Student: The target is elongation factor G (EF-G) from Bacteroidales, possibly just one domain of it: MGATHLDVYVDKIKLNNQSGTVCALNCRYKDGVDGEQKRTGATDSFPVGQNKTLDLNSLPELNELYNKGREVYVTAHVDVKAGKDDYADIWAKYKPNSEKGAEFTISGVINFTDVGFNGLID

The starting minibinder is: SLSPDDREEVLKGVARLVIYLARNQKNANDPRIQAGIAKLEAFVENGGLTSDEAIRLFRETVAVMDDPAERARLQREIDKLDAFLQ

Backbone model:
């Protein structure tokens, strides 16, 4: 059964890179639990031992859906240089200015990575 | 079927991971760990290893790590990488 959908609101996504890849973080999002999954633009790339936070408040794709009264689910999508992208299977809800984040960690080696959910952050 | 440049970048990425984890081991000051780190750093900077040579260096460095669970996990990940690159 794959994805978990949390009933919590976030306005940022953080990714820690603990993998053997150079990665960039973007937001994977959908309109409702059964919606088509789409991606936003990405952060700059970063290597093992670093992290990046994506501020969702500035993303027009998410705000357009939110302002129409849609329930926007978000998770971490990871662009992996020279390899397969990966993404988490834990989704939170987007709400602008909610001042909470969802934190994730990518681990492993190219094409055999895992994107795990660490929890909520302030 | 990675290009030669992509293959080298993949191997350098894994080298950076092994360096990072080796430095965080309790036995990081072991001369064998330090020798592995130095060779891996040279590879990251200059290239010059075949896939088989890089994989051997990863395995040699990981084998000295003190944490048995992390050692076993990395050995499995390196085995998957080796199979992927064949």
């Amino acid at each position: 059964m794959g994805a978990t959908h949390l009933d919590v609101y976030v306005d940022k996504i953080k990714l820690n890179n603990q993998s053997g890849t150079v990665c960039a973080l973007n937001c994977r999002y959908k309109d409702g639990v059964d919606g088509e999954q789409k991606r936003t633009g990405a952060t700059d790339s970063f290597p093992v031992g670093q992290n990046k936070t994506l501020d969702l408040n500035s993303l027009p794709e998410l705000n357009e859906l939110y302002n129409k009264g849609r329930e926007v689910y978000v998770t971490a999508h990871v662009d992996v240089k020279a390899g397969k992208d990966d993404y988490a299977d834990i989704w939170a809800k987007y709400k602008p200015n909610s001042e909470k984040g969802a934190e994730f960690t990518i681990s492993g080696v190219i094409n055999f990575t895992d994107v795990g959910f660490n929890g909520l952050i302030d | 079927s990675l290009s030669p440049d992509d293959r080298e970048e993949v191997l350098k990425g894994v080298a950076r991971l092994v360096i990072y984890l080796a430095r965080n081991q309790k036995n990081a000051n072991d001369p064998r760990i330090q020798a592995g780190i130095a060779k891996l750093e040279a590879f990251v900077e200059n290239g010059g290893l075949t896939s088989d040579e890089a994989i051997r260096l990863f395995r040699e460095t990981v084998a000295v790590m003190d944490d048995p669970a992390e050692r076993a996990r990395l050995q499995r990940e390196i085995d998957k990488l080796d199979a992927f690159l064949q």

Tutor: Every structure and every change in binding here is a prediction, not a measurement.

Student: What does L17S, in the binder's helix 1, do?

Tutor: Predicted affinity falls sharply. In the parent, meaning the best design so far, L17 rests against S19 and G20 in a target loop. With serine, the model cannot place the binder reliably. Glycine has no side chain and leaves its backbone open to a neighbour, so leucine probably covers a surface that the small, polar serine cannot.

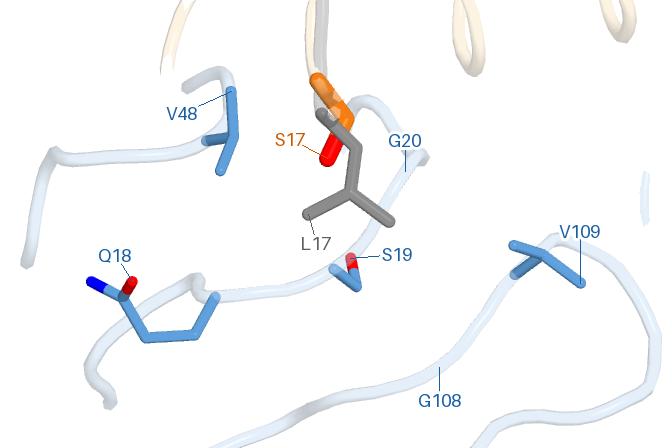
L17S near target Q18, S19, G20 and V48, with the old side chain gray, the new one orange and target residues blue. Dashes in these pictures mark polar contacts in a single prediction; the discussion ignores those that don't recur across predictions.

Student: And R16I, one position earlier?

Tutor: That lowers predicted affinity. The binder's R16 only grazes target V48, yet the isoleucine mutant has no dependable binding arrangement. So slight a contact doesn't explain the loss. Isoleucine is branched close to the backbone and suits a helix less well than arginine, which may contribute.

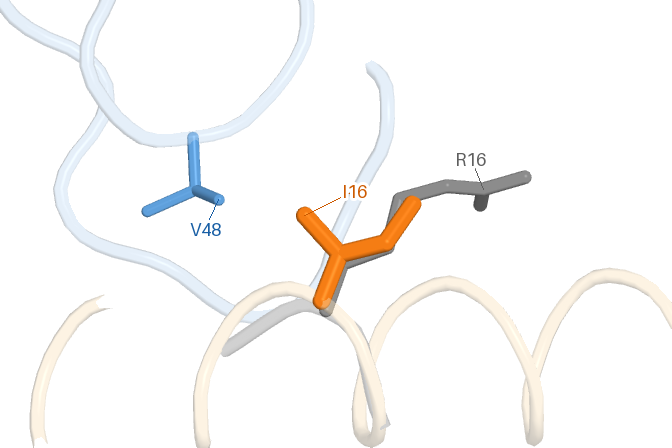
R16I beside target V48.

Student: How does V10I fare, also in helix 1?

Tutor: Predicted affinity is essentially unchanged. The binder's V10 sits against target I110, and isoleucine does the same. Both are branched and hydrophobic, a natural match for that nonpolar partner, and the extra carbon seems to add little.

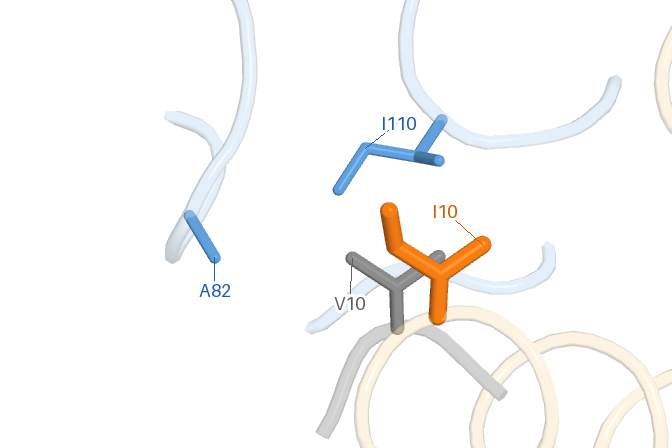
V10I with target A82 and I110.

Student: What about L17F?

Tutor: Here predicted affinity falls. Where leucine lay against target S19 and G20, phenylalanine leaves the binder's placement uncertain. Since it is also hydrophobic, I infer that size and shape matter too: a broad, rigid ring may not settle into the space leucine occupies.

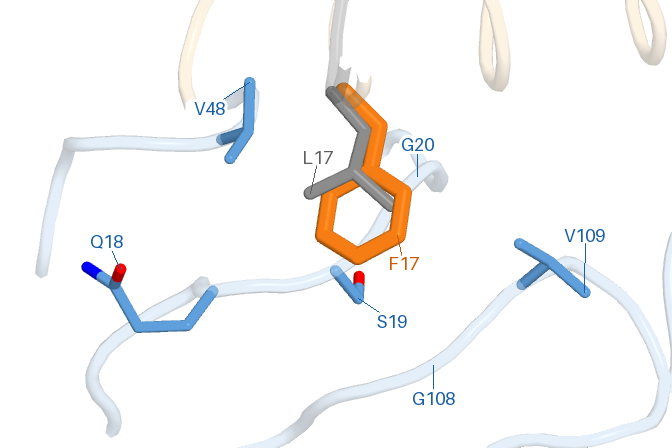
L17F among target Q18, S19, G20, V48, G108 and V109.

Student: What happens with A28K, in a binder loop?

Tutor: There is no real change in predicted affinity. Neither alanine nor lysine keeps in touch with the target. Elsewhere, the binder's D6 loses contact with target A82, and its E9 loses both packing and a salt bridge with target K81. Why they go is unclear, but they appear dispensable in this mutant.

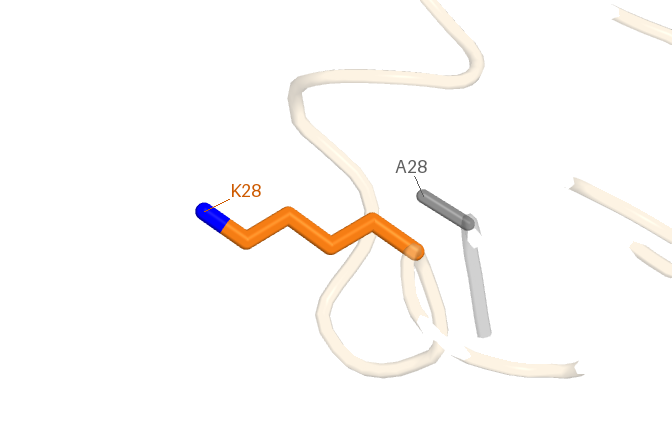
A28K, with no target residue close enough to be drawn.

Student: Back in helix 1, what does Y20R do?

Tutor: Predicted affinity holds steady. The binder's Y20 hydrogen-bonds to target Q18 and lies against Q18, V48 and the strand residue G49. Arginine keeps only the G49 contact, while the binder's F84 picks up target I110. Either that compensates or the lost contacts are worth little, and this mutant cannot tell us which.

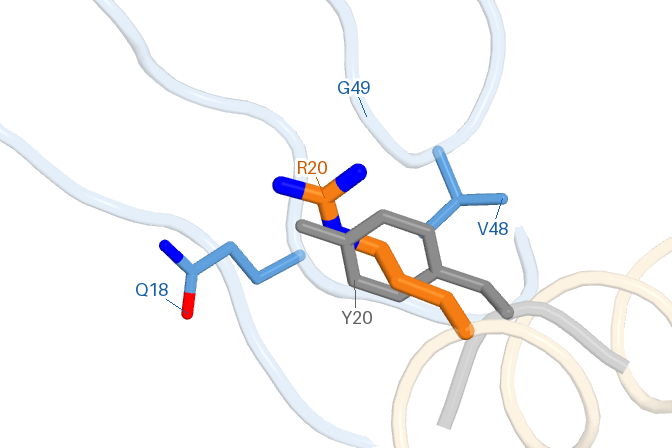
Y20R with target Q18, V48 and G49.

Student: And E77Q, in helix 4?

Tutor: It leaves predicted affinity about where it was. The binder's E77 leans on target V109. Glutamine keeps that contact, reaches G108 and hydrogen-bonds to the backbone of V109 and F112, as an amide that both donates and accepts is well equipped to do. Meanwhile, the binder's Y20 loses its hydrogen bond and packing with target Q18. New hydrogen bonds need not bring a net gain.

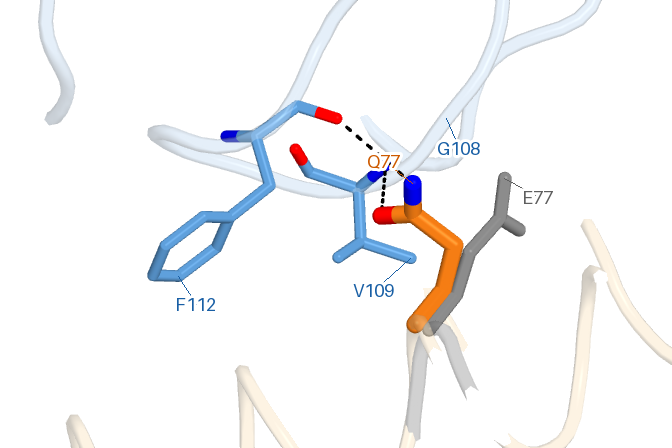
E77Q beside target G108, V109 and F112.

Student: How about F84I, near the end of that helix?

Tutor: Predicted affinity hardly moves. The binder's F84 meets target F112, and isoleucine meets it too. This suggests that a nonpolar surface is enough there, with no need for a pair of aromatic rings.

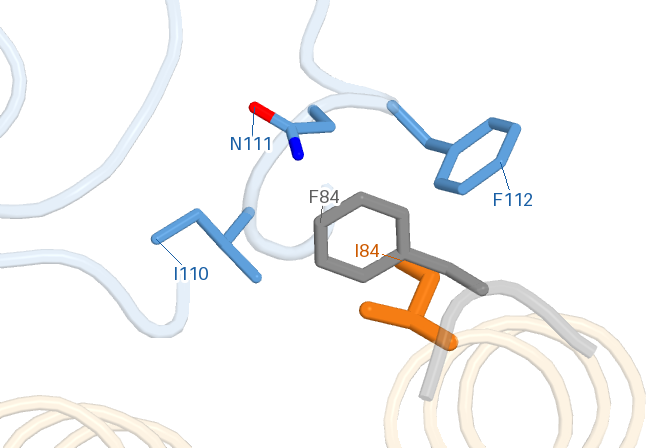
F84I with target I110, N111 and F112.

Student: What comes of Y20F?

Tutor: The mutant matches the parent in predicted affinity. Removing tyrosine's hydroxyl removes the hydrogen bond to target Q18, while the ring stays against Q18, V48 and G49. That bond seems to contribute little, perhaps because water serves those polar groups equally well. The parent is still the starting design.

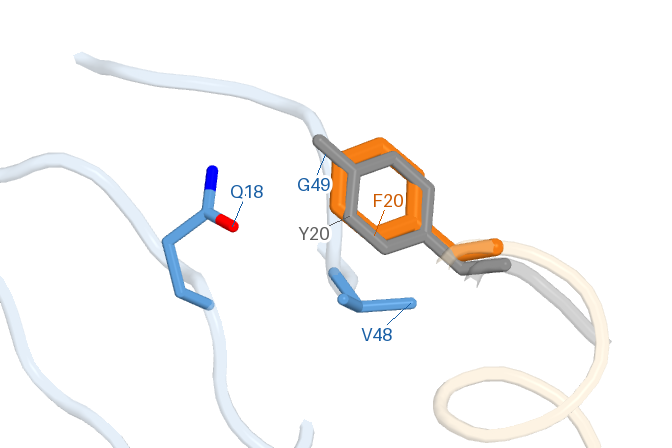
Y20F against target Q18, V48 and G49.

Student: What does E77D do?

Tutor: Predicted affinity rises, and this mutant becomes the parent. Aspartate touches target V109 just as glutamate did, and the only other difference in contacts is that the binder's Y20 loses its hydrogen bond to target Q18. The contacts don't account for the gain. Aspartate carries the same charge on a shorter arm, so it may fit beside this loop more easily than either glutamate or glutamine.

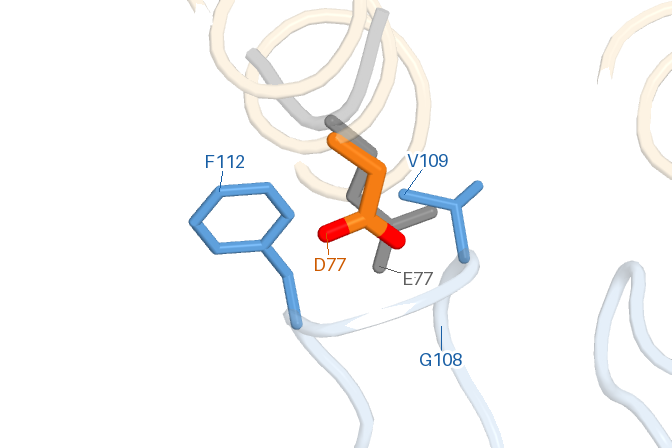
E77D beside target G108, V109 and F112.

Student: With D77 in place, what about K80E, one turn along helix 4?

Tutor: Predicted affinity drops. The binder's K80 lies against target F112, and glutamate still does, so no lost contact explains it. Lysine offers the ring a longer hydrocarbon stretch, whereas glutamate brings a negative charge near both the ring and the binder's own D77. Either difference could be responsible.

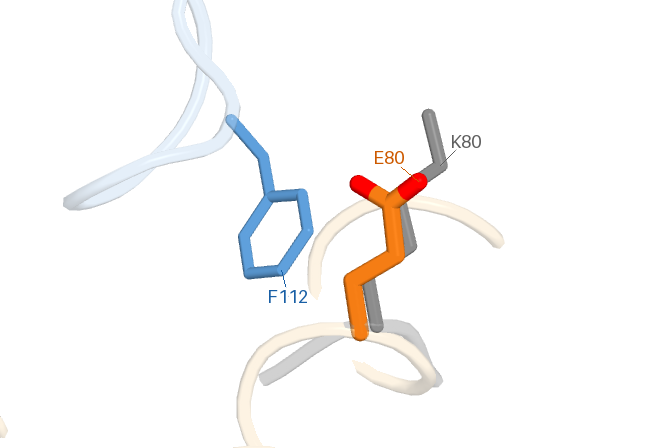
K80E next to target F112.

Student: And L17Y?

Tutor: The result is a fall in predicted affinity. Tyrosine keeps leucine's contacts with target S19 and G20 and extends to Q18, G108 and V109, but touching more is not the same as fitting better. Taken with serine and phenylalanine, this suggests a site suited to a medium-sized aliphatic side chain, where a ring may crowd the target's loops.

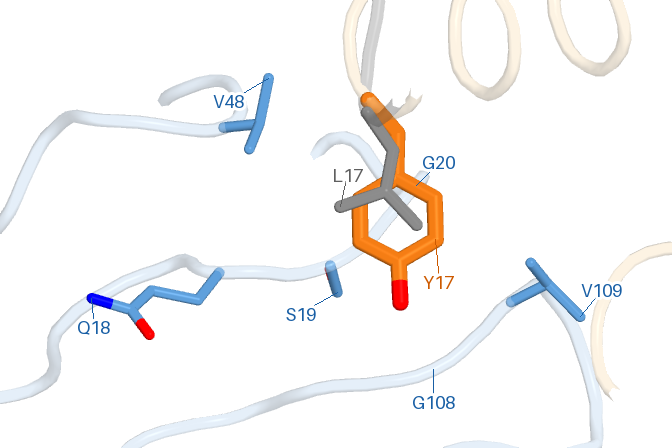
L17Y among target Q18, S19, G20, V48, G108 and V109.

Student: What happens with G13N, in helix 1?

Tutor: Predicted affinity rises substantially, so N13 joins D77 in the parent. The binder's G13 only brushed target G20, whereas asparagine reaches target T21. The binder's F84 also gains contact with target I110, though that happened with Y20R without any benefit. Asparagine plausibly fills a gap with a small polar group suited to a threonine neighbour, and replacing a flexible glycine may also steady the helix.

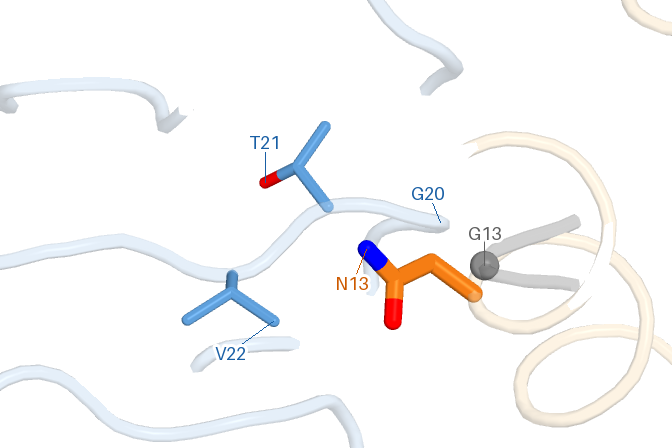
G13N with target G20, T21 and V22.

Student: On that parent, how does K80L do?

Tutor: Predicted affinity stays level, so lysine remains. Leucine takes over the contact with target F112, which suggests that the positive charge is not needed. Lysine and leucine both offer the ring a good hydrocarbon surface, while glutamate, tried on the previous parent, offers less and adds a negative charge.

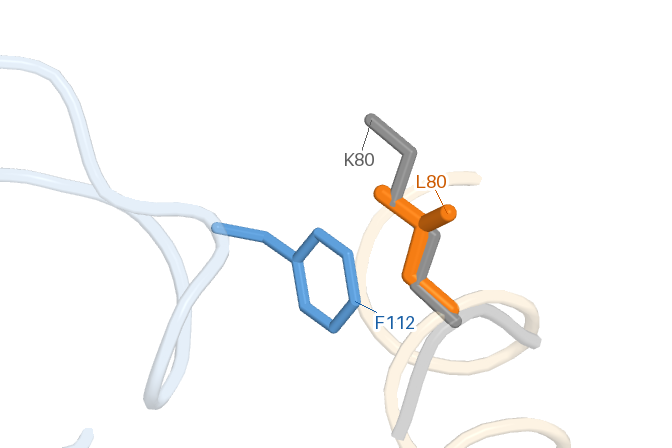
K80L next to target F112.

Student: What about V64A, in helix 3?

Tutor: It makes no appreciable difference to predicted affinity. Neither valine nor alanine has a lasting contact with the target, so trimming this side chain takes nothing from the interface. The parent keeps V64.

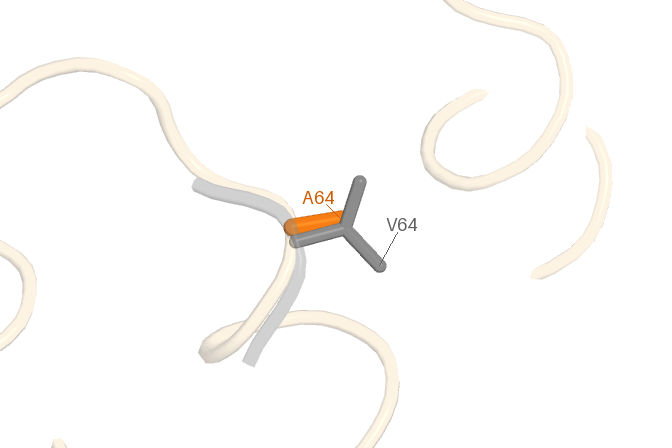
V64A, with no target residue near enough to be shown.

Student: And D6S, at the start of helix 1?

Tutor: Predicted affinity is much the same, and the mutation is not kept. In this parent, the binder's D6 only skims target A82, and serine makes no consistent contact. The binder's E9 also stops nestling against target K81. As with A28K, this edge of the interface seems to tolerate loosening.

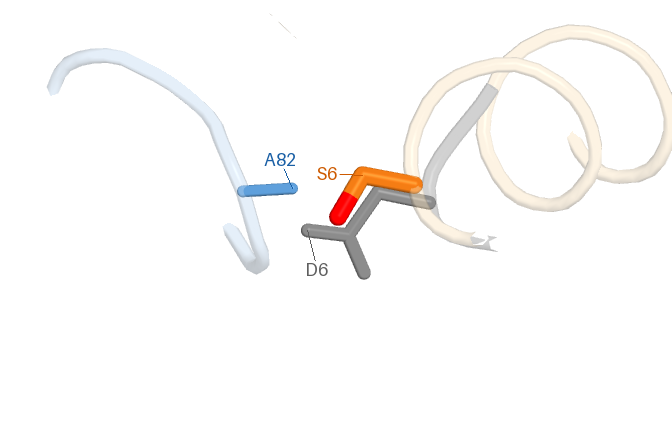
D6S near target A82.

Student: Which design is best overall?

Tutor: It is G13N/E77D, with a confidently modelled interface and a predicted affinity far above that of the starting design.

Its sequence is: SLSPDDREEVLKNVARLVIYLARNQKNANDPRIQAGIAKLEAFVENGGLTSDEAIRLFRETVAVMDDPAERARLQRDIDKLDAFLQ

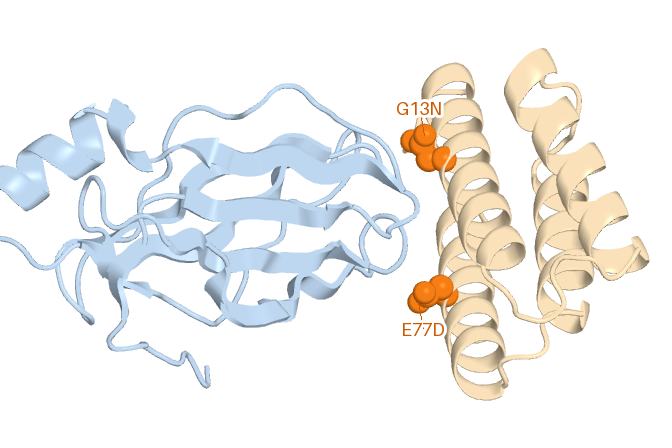
The whole final complex, with the target pale blue, the binder pale orange and the side chains that differ from the start as orange spheres.

Student: So what does this target want from a binder?

Tutor: The predictions favor a close fit of helices 1 and 4 against a site made mostly of loops. On the binder's helix 1, they favor leucine at 17 over target S19 and G20, and asparagine rather than glycine at 13, beside target T21. Position 10 takes valine or isoleucine against target I110. Position 20, by target G49, accepts tyrosine, phenylalanine or arginine and needs no hydrogen bond to Q18. The salt bridge from binder E9 to target K81 is present but looks optional.

On the binder's helix 4, they favor the short aspartate at 77 against target V109. Target F112 is best met by hydrocarbon surface, from lysine or leucine at 80 and phenylalanine or isoleucine at 84.

They disfavor serine or an aromatic ring at binder position 17, isoleucine in place of arginine at 16, and glutamate at 80. Extra contacts alone are a poor guide, since the predictions seem to favor side chains whose size and chemistry match the surface they face.